# A minibinder against an AraC effector-binding domain

The target is an AraC effector-binding domain-containing protein from Actinomycetes: MDIETRGAQPYAAVRATVTLETFAKIAHRFPEVMQWLADRELPILGAPFFRYLRVSGDEFEVEAGIPTIAEVPDEGEVFTATLPAGQYVVAVHEGSPDGLAAVTEGLLAHTVRFDRDGDRWGARLETYFTDPAVEPDSSKWTTEVAIRLAD

The starting binder has 89 residues: GDDDDDDDVDGGDDDERDDAILKLLKEIMEEMNSVDVDKLPDDKKDKFFRIKDMVQEYIDAIESGDGDVNVDFRIVFILFFFFYKIIIN

Predicted structure:
């Protein structure tokens, strides 16, 4: 487990409230975000990620996000926001993403103070670095869990 | 002993998850089959077919009942993102 200091990071995203059964509502929507960025000539500056705003039983308030250079004013389903600056606990997972739950559980077991209020999280992220067209062996994929600490 | 409540393995949530994942993988395959691959640059053609092969492998594994294939919504999400990365600008 590492603690990293991160600067603020603008991103474009869509948001949905989902369960494991309805996760499809968010899982297939990165094409919308990518096209939205392209239409506005905004760059893709990093790997795609999920941001978990609320985790409550079997229900998740989740953003599917892509880092970009700035927030811009807009109305609609795609929006821009900023990941907060601060200290994050970070774990990198090598392997299939089905192992991420255990990685997250390991981070949450530490006695650090998380940036959270009940079921709501300041920043709780899963980031997907590996292009499967370049690396088809999912045992070699790299993903990251990052959770912001309290100030 | 252990009381992880796994005595309902033929219950709904594992079957419903696999059904939902399979449906999404088939939707990806439908979209991929609609792409005019002759219009893609050669390097994007190679990536396209690698992703298509992976989608088909996951479909085949779920339909054959391979119990050791762990397909998660995150895999579907990754495949969708990188497929669209090929065909978008």
């Amino acid at each position: 487990m590492d603690i990293e200091t991160r600067g603020a990071q603008p991103y474009a995203a869509v948001r949905a409230t989902v369960t494991l059964e309805t996760f499809a509502k968010i899982a297939h929507r990165f094409p919308e975000v990518m096209q939205w960025l392209a239409d506005r000539e905004l760059p893709i500056l990093g790997a795609p990620f999920f941001r978990y705003l609320r985790v409550s039983g079997d229900e998740f308030e989740v953003e599917a996000g892509i880092p970009t250079i700035a927030e811009v004013p807009d109305e609609g389903e795609v929006f821009t926001a900023t990941l907060p600056a601060g200290q994050y606990v970070v774990a990198v997972h090598e392997g299939s993403p089905d192992g991420l739950a255990a990685v997250t559980e390991g981070l949450l077991a530490h006695t650090v103070r998380f940036d959270r209020d009940g079921d709501r999280w300041g920043a709780r992220l899963e980031t997907y670095f590996t292009d499967p067209a370049v690396e088809p062996d999912s045992s070699k994929w790299t993903t990251e869990v990052a959770i912001r600490l309290a100030d | 002993g252990d009381d992880d409540d796994d005595d309902d393995v033929d219950g709904g949530d594992d079957d419903e998850r696999d059904d939902a994942i399979l449906k999404l993988l088939k939707e990806i395959m439908e979209e991929m089959n609609s792409v005019d691959v002759d219009k893609l640059p050669d390097d994007k053609k190679d990536k396209f077919f690698r992703i298509k092969d992976m989608v088909q492998e996951y479909i085949d594994a779920i339909e054959s009942g391979d119990g050791d294939v762990n397909v998660d919504f995150r895999i579907v999400f990754i495949l969708f993102f990188f497929f669209y990365k090929i065909i978008i600008n």

The binder's third helix lies across a largely hydrophobic site. Its Phe77, Ile78 and Phe81 cover target Phe30, Met34, Pro48, Phe50, Tyr128 and Trp141, while its Arg74 forms a salt bridge with target Glu126. Alongside, the second helix meets the target loop around Pro132 and Ala133.

All structures and binding effects here are model predictions, not experimental findings. Each round modifies the best design so far, which I call the template.

## Round 1: Arg50Asp + Asp72Lys

Arg50Asp + Asp72Lys comes out behind in the prediction. In the binder's second helix, Asp50 still touches target Ala133 but loses arginine's hydrogen bond to that backbone, while loop residue Lys72 makes fuller contact with target Asp98. Either charge reversal could be responsible, and neither is kept.

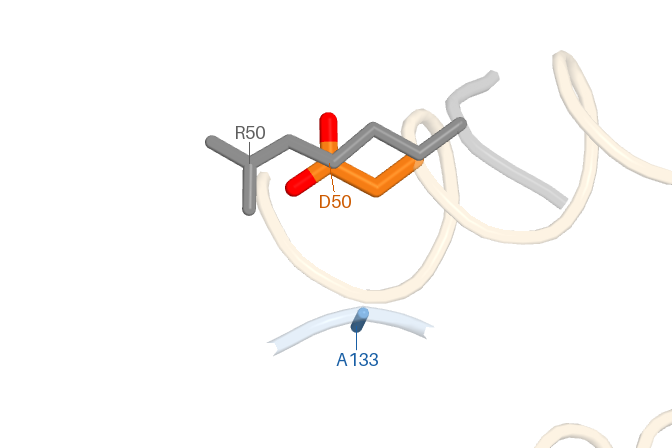
Arg50Asp beside target Ala133, with the old side chain gray, the new one orange and the target's residues blue. Dashes in these pictures mark polar contacts in a single prediction; a bond that most other predictions lack is treated as absent in the text.

## Round 2: Glu16Arg + Ile75Val + Ile78Phe + Leu79Val

These four changes are computed to be unfavorable. On the third helix, Phe78 extends to target Pro48 and Thr130, and Val75 adds target Trp141, but Val79 lets go of target Pro132. Binder Arg16 only grazes target Glu21. Touching more of the site is no guarantee of a better fit, and the starting design remains the template.

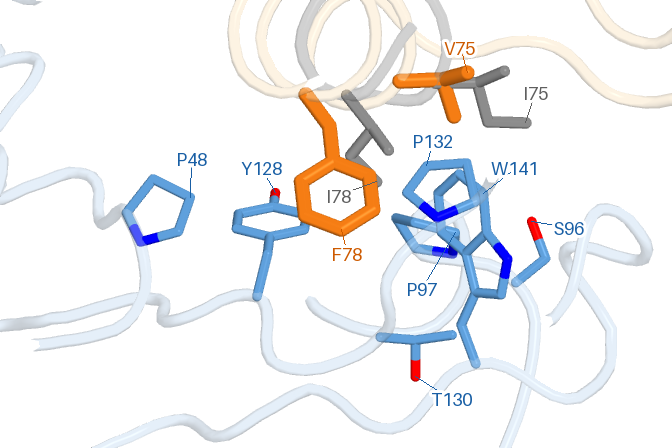
Ile78Phe and Ile75Val among target Pro48, Pro97, Tyr128, Pro132 and Trp141.

## Round 3: Arg50Trp + Arg74Met + Phe77Leu + Phe82Ile

The prediction puts this variant far behind. It cannot be placed reliably on the target, so its contacts cannot be read. Methionine at binder position 74 has no charge to offer target Glu126, which is one plausible cause.

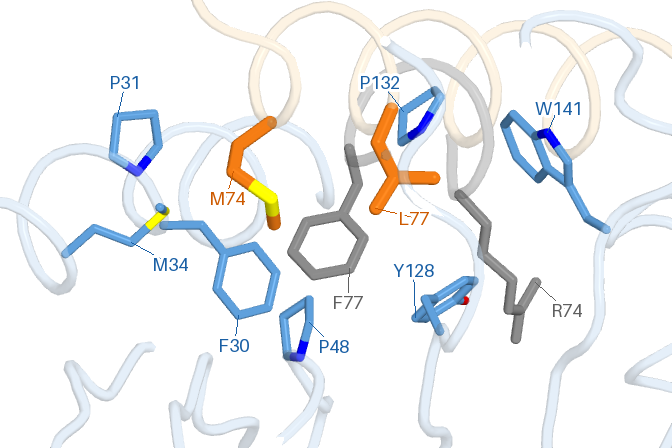
Phe77Leu and Arg74Met, shown with target Phe30, Met34, Pro48 and Tyr128.

## Round 4: Asp3Ile + Asp6Met + Phe80Tyr

Asp3Ile + Asp6Met + Phe80Tyr comes out ahead in the prediction and becomes the template. On the third helix, Phe80 only brushes target Ala27, whereas Tyr80 rests against target His28 and Pro31. That fuller contact is the likeliest explanation, although the changes in the binder's N-terminal loop remove negative charge and may contribute without any lasting contact.

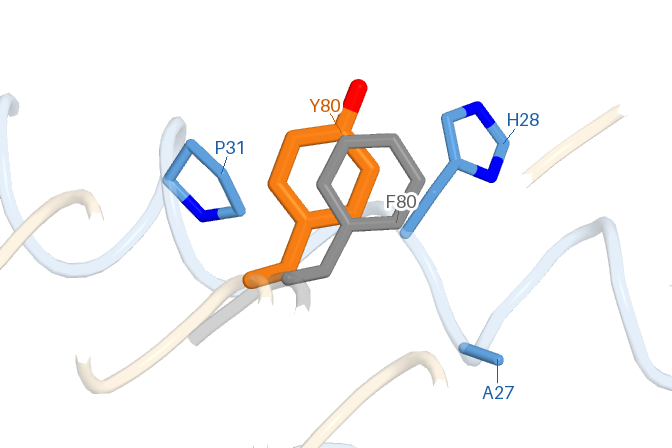
Phe80Tyr next to target Ala27, His28 and Pro31.

## Round 5: Asp4Gly + Phe82His

With Asp4Gly + Phe82His the prediction is essentially level, and the template stays. Binder position 4 makes no stable contact. His82, on the third helix, gives up target Thr130 but holds target Asp131 and Pro132, suggesting that this loop accepts a smaller, more polar ring.

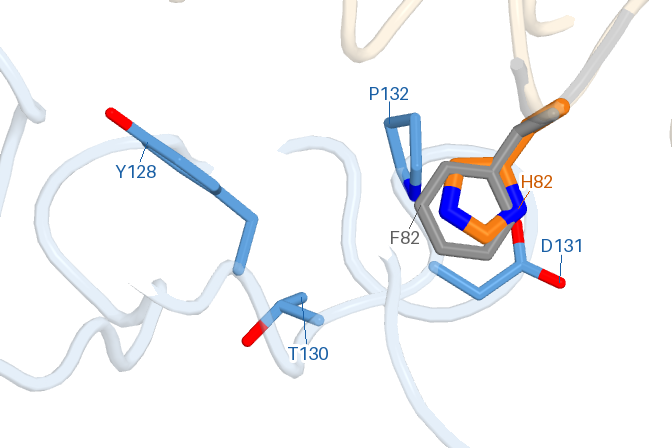
Phe82His with target Tyr128, Thr130, Asp131 and Pro132.

## Round 6: Phe73Thr + Phe77Trp

This pair of third-helix changes is computed to be unfavorable. Thr73 still meets target Phe23, and Trp77 has the same neighbors as the phenylalanine, including target Phe30, Phe50 and Tyr128. The contacts do not explain the result, though lost hydrophobic surface at 73 or crowding at 77 could.

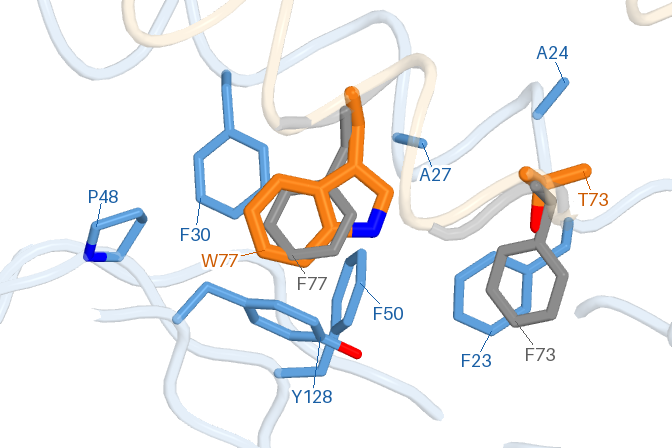
Phe77Trp and Phe73Thr against target Phe23, Phe30, Phe50 and Tyr128.

## Round 7: Asp72His + Leu79Ile + Phe81Leu + Tyr84Phe

Together these changes fall far behind in the prediction. The binder shifts, and its third helix sheds contacts: Leu81 loses target Met34 and Ile66, Phe84 also loses Met34, and Ile79 leaves target Pro132. Binder His72 stays beside target Asp98. Substitutions that look conservative appear, in combination, to loosen the hydrophobic face.

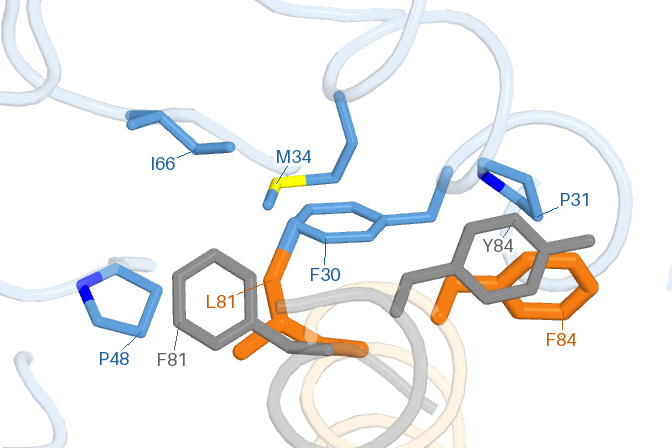
Phe81Leu and Tyr84Phe with target Phe30, Pro31, Met34, Pro48 and Ile66.

## Round 8: Ile3Leu + Glu16Arg + Tyr84Asp + Ile88Val

The computed effect of this set is unfavorable, despite a new salt bridge from binder Arg16 to target Glu21. Near the end of the third helix, Asp84 puts a carboxylate against nonpolar target Pro31 and Met34, probably at a cost in desolvation. The shorter Val88 loses target Gln35, and binder Leu3 stays off the interface.

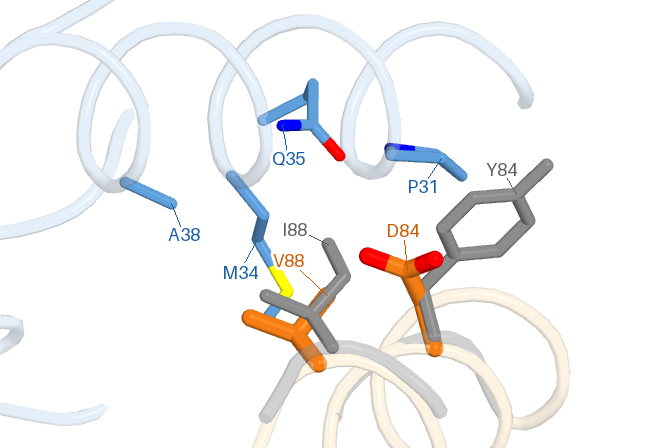
Tyr84Asp and Ile88Val along target Pro31, Met34, Gln35 and Ala38.

## Round 9: Met6Ser + Arg50Phe + Asp72His + Arg74Glu

This combination is computed to be strongly unfavorable, and no dependable binding geometry emerges. My main suspect is binder Glu74, which in the template's orientation would face target Glu126 and turn attraction into repulsion. The other changes cannot be excluded.

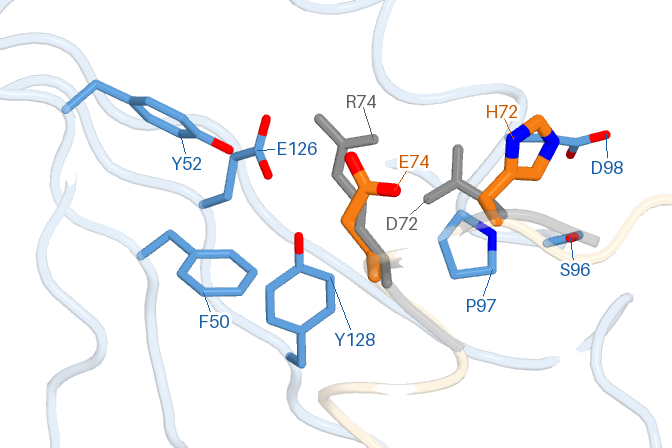
Arg74Glu and Asp72His laid onto the template's pose, near target Pro97, Asp98, Glu126 and Tyr128.

## Round 10: Glu16Met + Phe82Leu

Glu16Met + Phe82Leu lands far behind in the prediction. Binder Met16 hardly reaches target Glu21, which points toward position 82. Leu82 loses target Thr130, but so does the tolerated histidine of round 5, so that loss is an insufficient explanation. A flat ring may suit target Asp131 and Pro132 better than a branched chain.

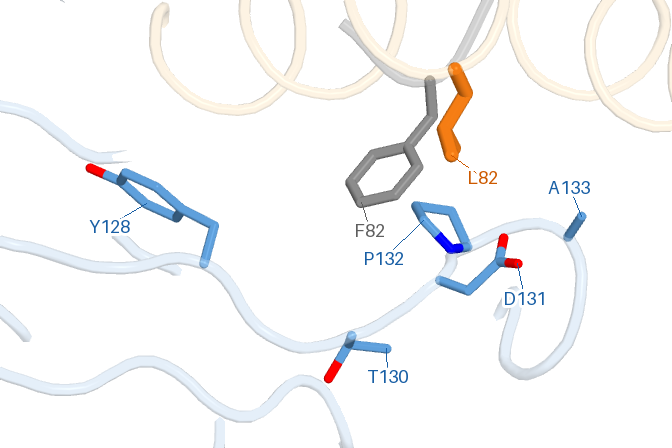
Phe82Leu beside target Thr130, Asp131, Pro132 and Ala133.

## Round 11: Arg74Tyr + Phe81Trp

Arg74Tyr + Phe81Trp trails the template by a wide predicted margin. Binder Tyr74 still lies against target Pro97 and Tyr128, but the salt bridge to target Glu126 and the hydrogen bond to Tyr128 are gone. Binder Trp81, though larger, loses target Phe30. The missing charge probably matters, and a poorer fit at 81 may add to it.

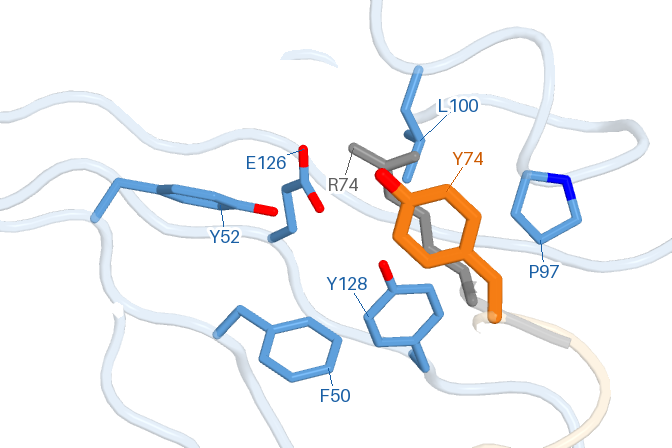
Arg74Tyr among target Pro97, Leu100, Glu126 and Tyr128.

## Round 12: Leu24Tyr + Ile51His + Phe82Val

These changes, one in each binder helix, are computed to be unfavorable. Tyr24 keeps target Ala24 and His28, His51 nearly parts from target Ala133, and Val82 drops target Thr130. Binder Arg50 also stops lying against Ala133. I read this as a poorer fit to the target loop, again with no ring at 82.

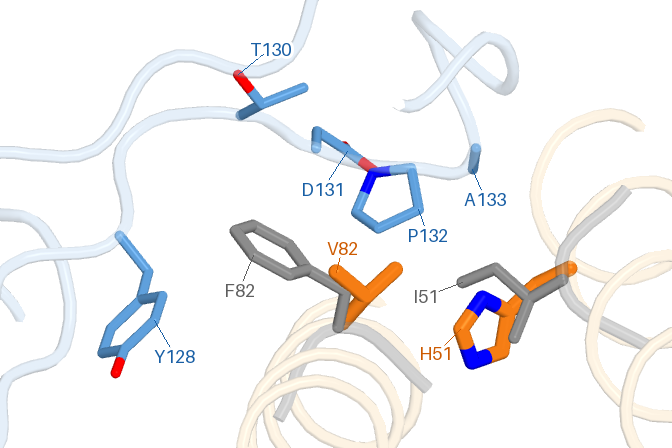
Phe82Val and Ile51His around target Thr130, Asp131, Pro132 and Ala133.

## Round 13: Met54Gln + Phe77Leu + Phe81Met

This trio comes out behind in the prediction, leaving the round 4 template in place. Polar Gln54, on the second helix, loses target Pro132 and Trp141. Binder Leu77 trades target Phe30, Pro48 and Tyr128 for Phe23 and Ile26, while binder Met81 keeps its predecessor's partners. The cost cannot be assigned to any single change.

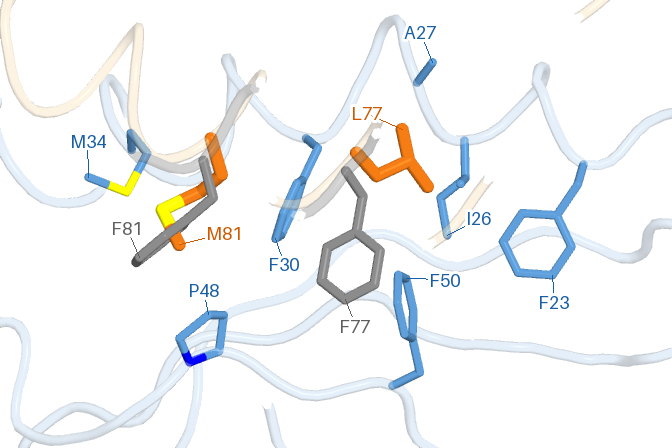
Phe77Leu and Phe81Met with target Phe23, Ile26, Phe30, Met34 and Phe50.

## Round 14: Glu16Ala + Arg74Lys + Phe77Leu + Phe82His

The set is computed to be favorable, and all four changes enter the template. Binder Lys74 preserves the salt bridge with target Glu126, and His82 now forms a hydrogen bond to target Asp131. Binder Leu77 sits against target Phe30, Phe50 and Tyr128, while Ala16 remains clear of the target. The credit cannot be divided. Phe77Leu also appears in rounds 3 and 13, so a losing combination need not condemn each of its members.

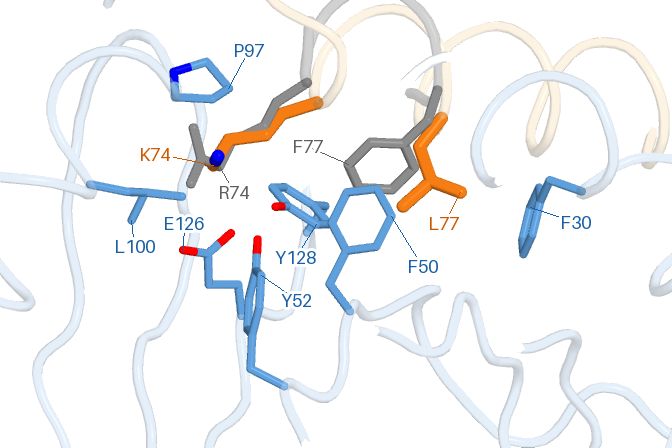
Arg74Lys and Phe77Leu among target Phe30, Phe50, Glu126 and Tyr128.

## Round 15: Val9Leu + Leu77Ala

Val9Leu + Leu77Ala moves ahead in the prediction and is carried forward. Binder Leu9 has no lasting contact, and Ala77 touches just target Ala27 and Phe30. Its neighbors adjust: Asn70 gains a hydrogen bond to target Ser96, Phe73 reaches target Ala27, and Lys74 exchanges target Pro97 and Leu100 for Phe23. A small side chain at 77 may let the helix settle more comfortably on this aromatic surface.

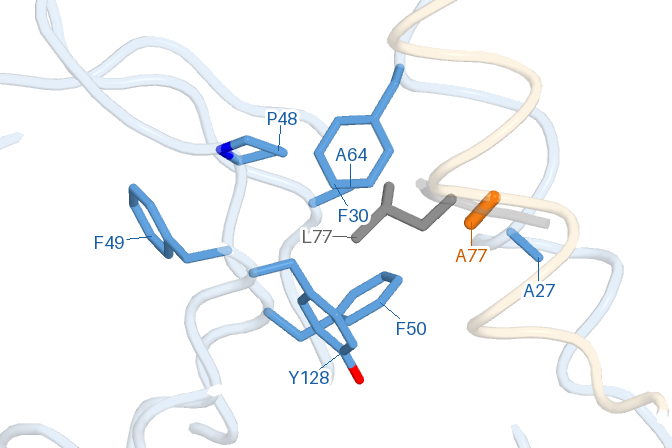
Leu77Ala facing target Ala27, Phe30, Phe50 and Tyr128.

## Round 16: Arg50Ala + Tyr80Leu

Arg50Ala + Tyr80Leu is computed to be about neutral and is not adopted. Binder Leu80 covers target His28 and Pro31 as the tyrosine does. Binder Ala50 stays against target Ala133 without the backbone hydrogen bond. Unless the effects cancel, neither that bond nor a ring at 80 seems essential.

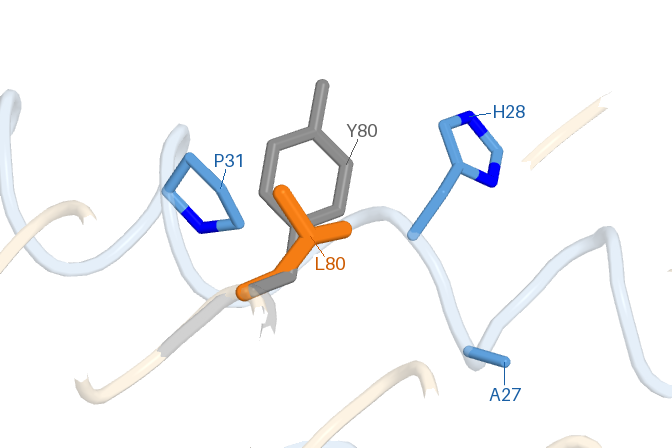
Tyr80Leu next to target Ala27, His28 and Pro31.

## The resulting design

The best design is that of round 15, far ahead of the start in the prediction and with a confidently modelled interface. It carries Asp3Ile + Asp6Met + Val9Leu + Glu16Ala + Arg74Lys + Phe77Ala + Phe80Tyr + Phe82His.

Its sequence is: GDIDDMDDLDGGDDDARDDAILKLLKEIMEEMNSVDVDKLPDDKKDKFFRIKDMVQEYIDAIESGDGDVNVDFKIVAILYFHFYKIIIN

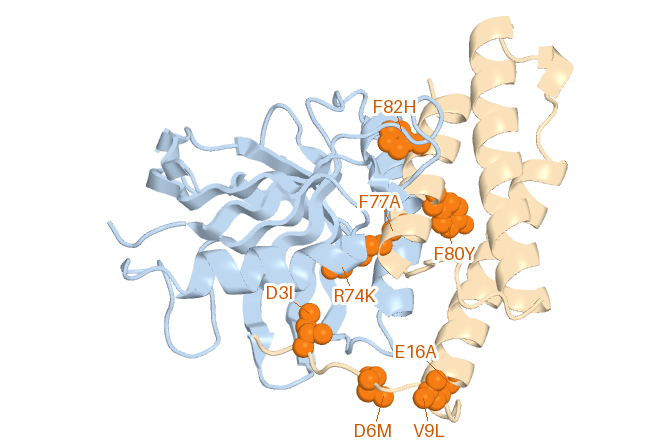
The final complex, with the target pale blue, the binder pale orange and side chains that differ from the start as orange spheres.

## What this target wants from a binder

The predictions favor a mostly hydrophobic third helix with a positive charge at position 74, lysine or arginine, facing target Glu126. They favor a small residue at 77, with alanine in the best design, and phenylalanine at 81 to span target Phe30, Met34, Pro48 and Ile66. Tyrosine or leucine at binder position 80 covers target His28 and Pro31, and a ring at 82, histidine or phenylalanine, suits target Asp131 and Pro132. Binder Phe73, Ile75, Ile78, Leu79, Tyr84 and Ile88 complete the face, supported by Ile51 and Met54 from the second helix.

The predictions disfavor binders with a neutral or acidic residue at 74, a branched aliphatic chain at 82, a replacement for Phe81, an acid at 84, or polar residues at 51 and 54. Because every round combines changes, these preferences are inferences, best supported where a pattern recurs, as at 74 and 82.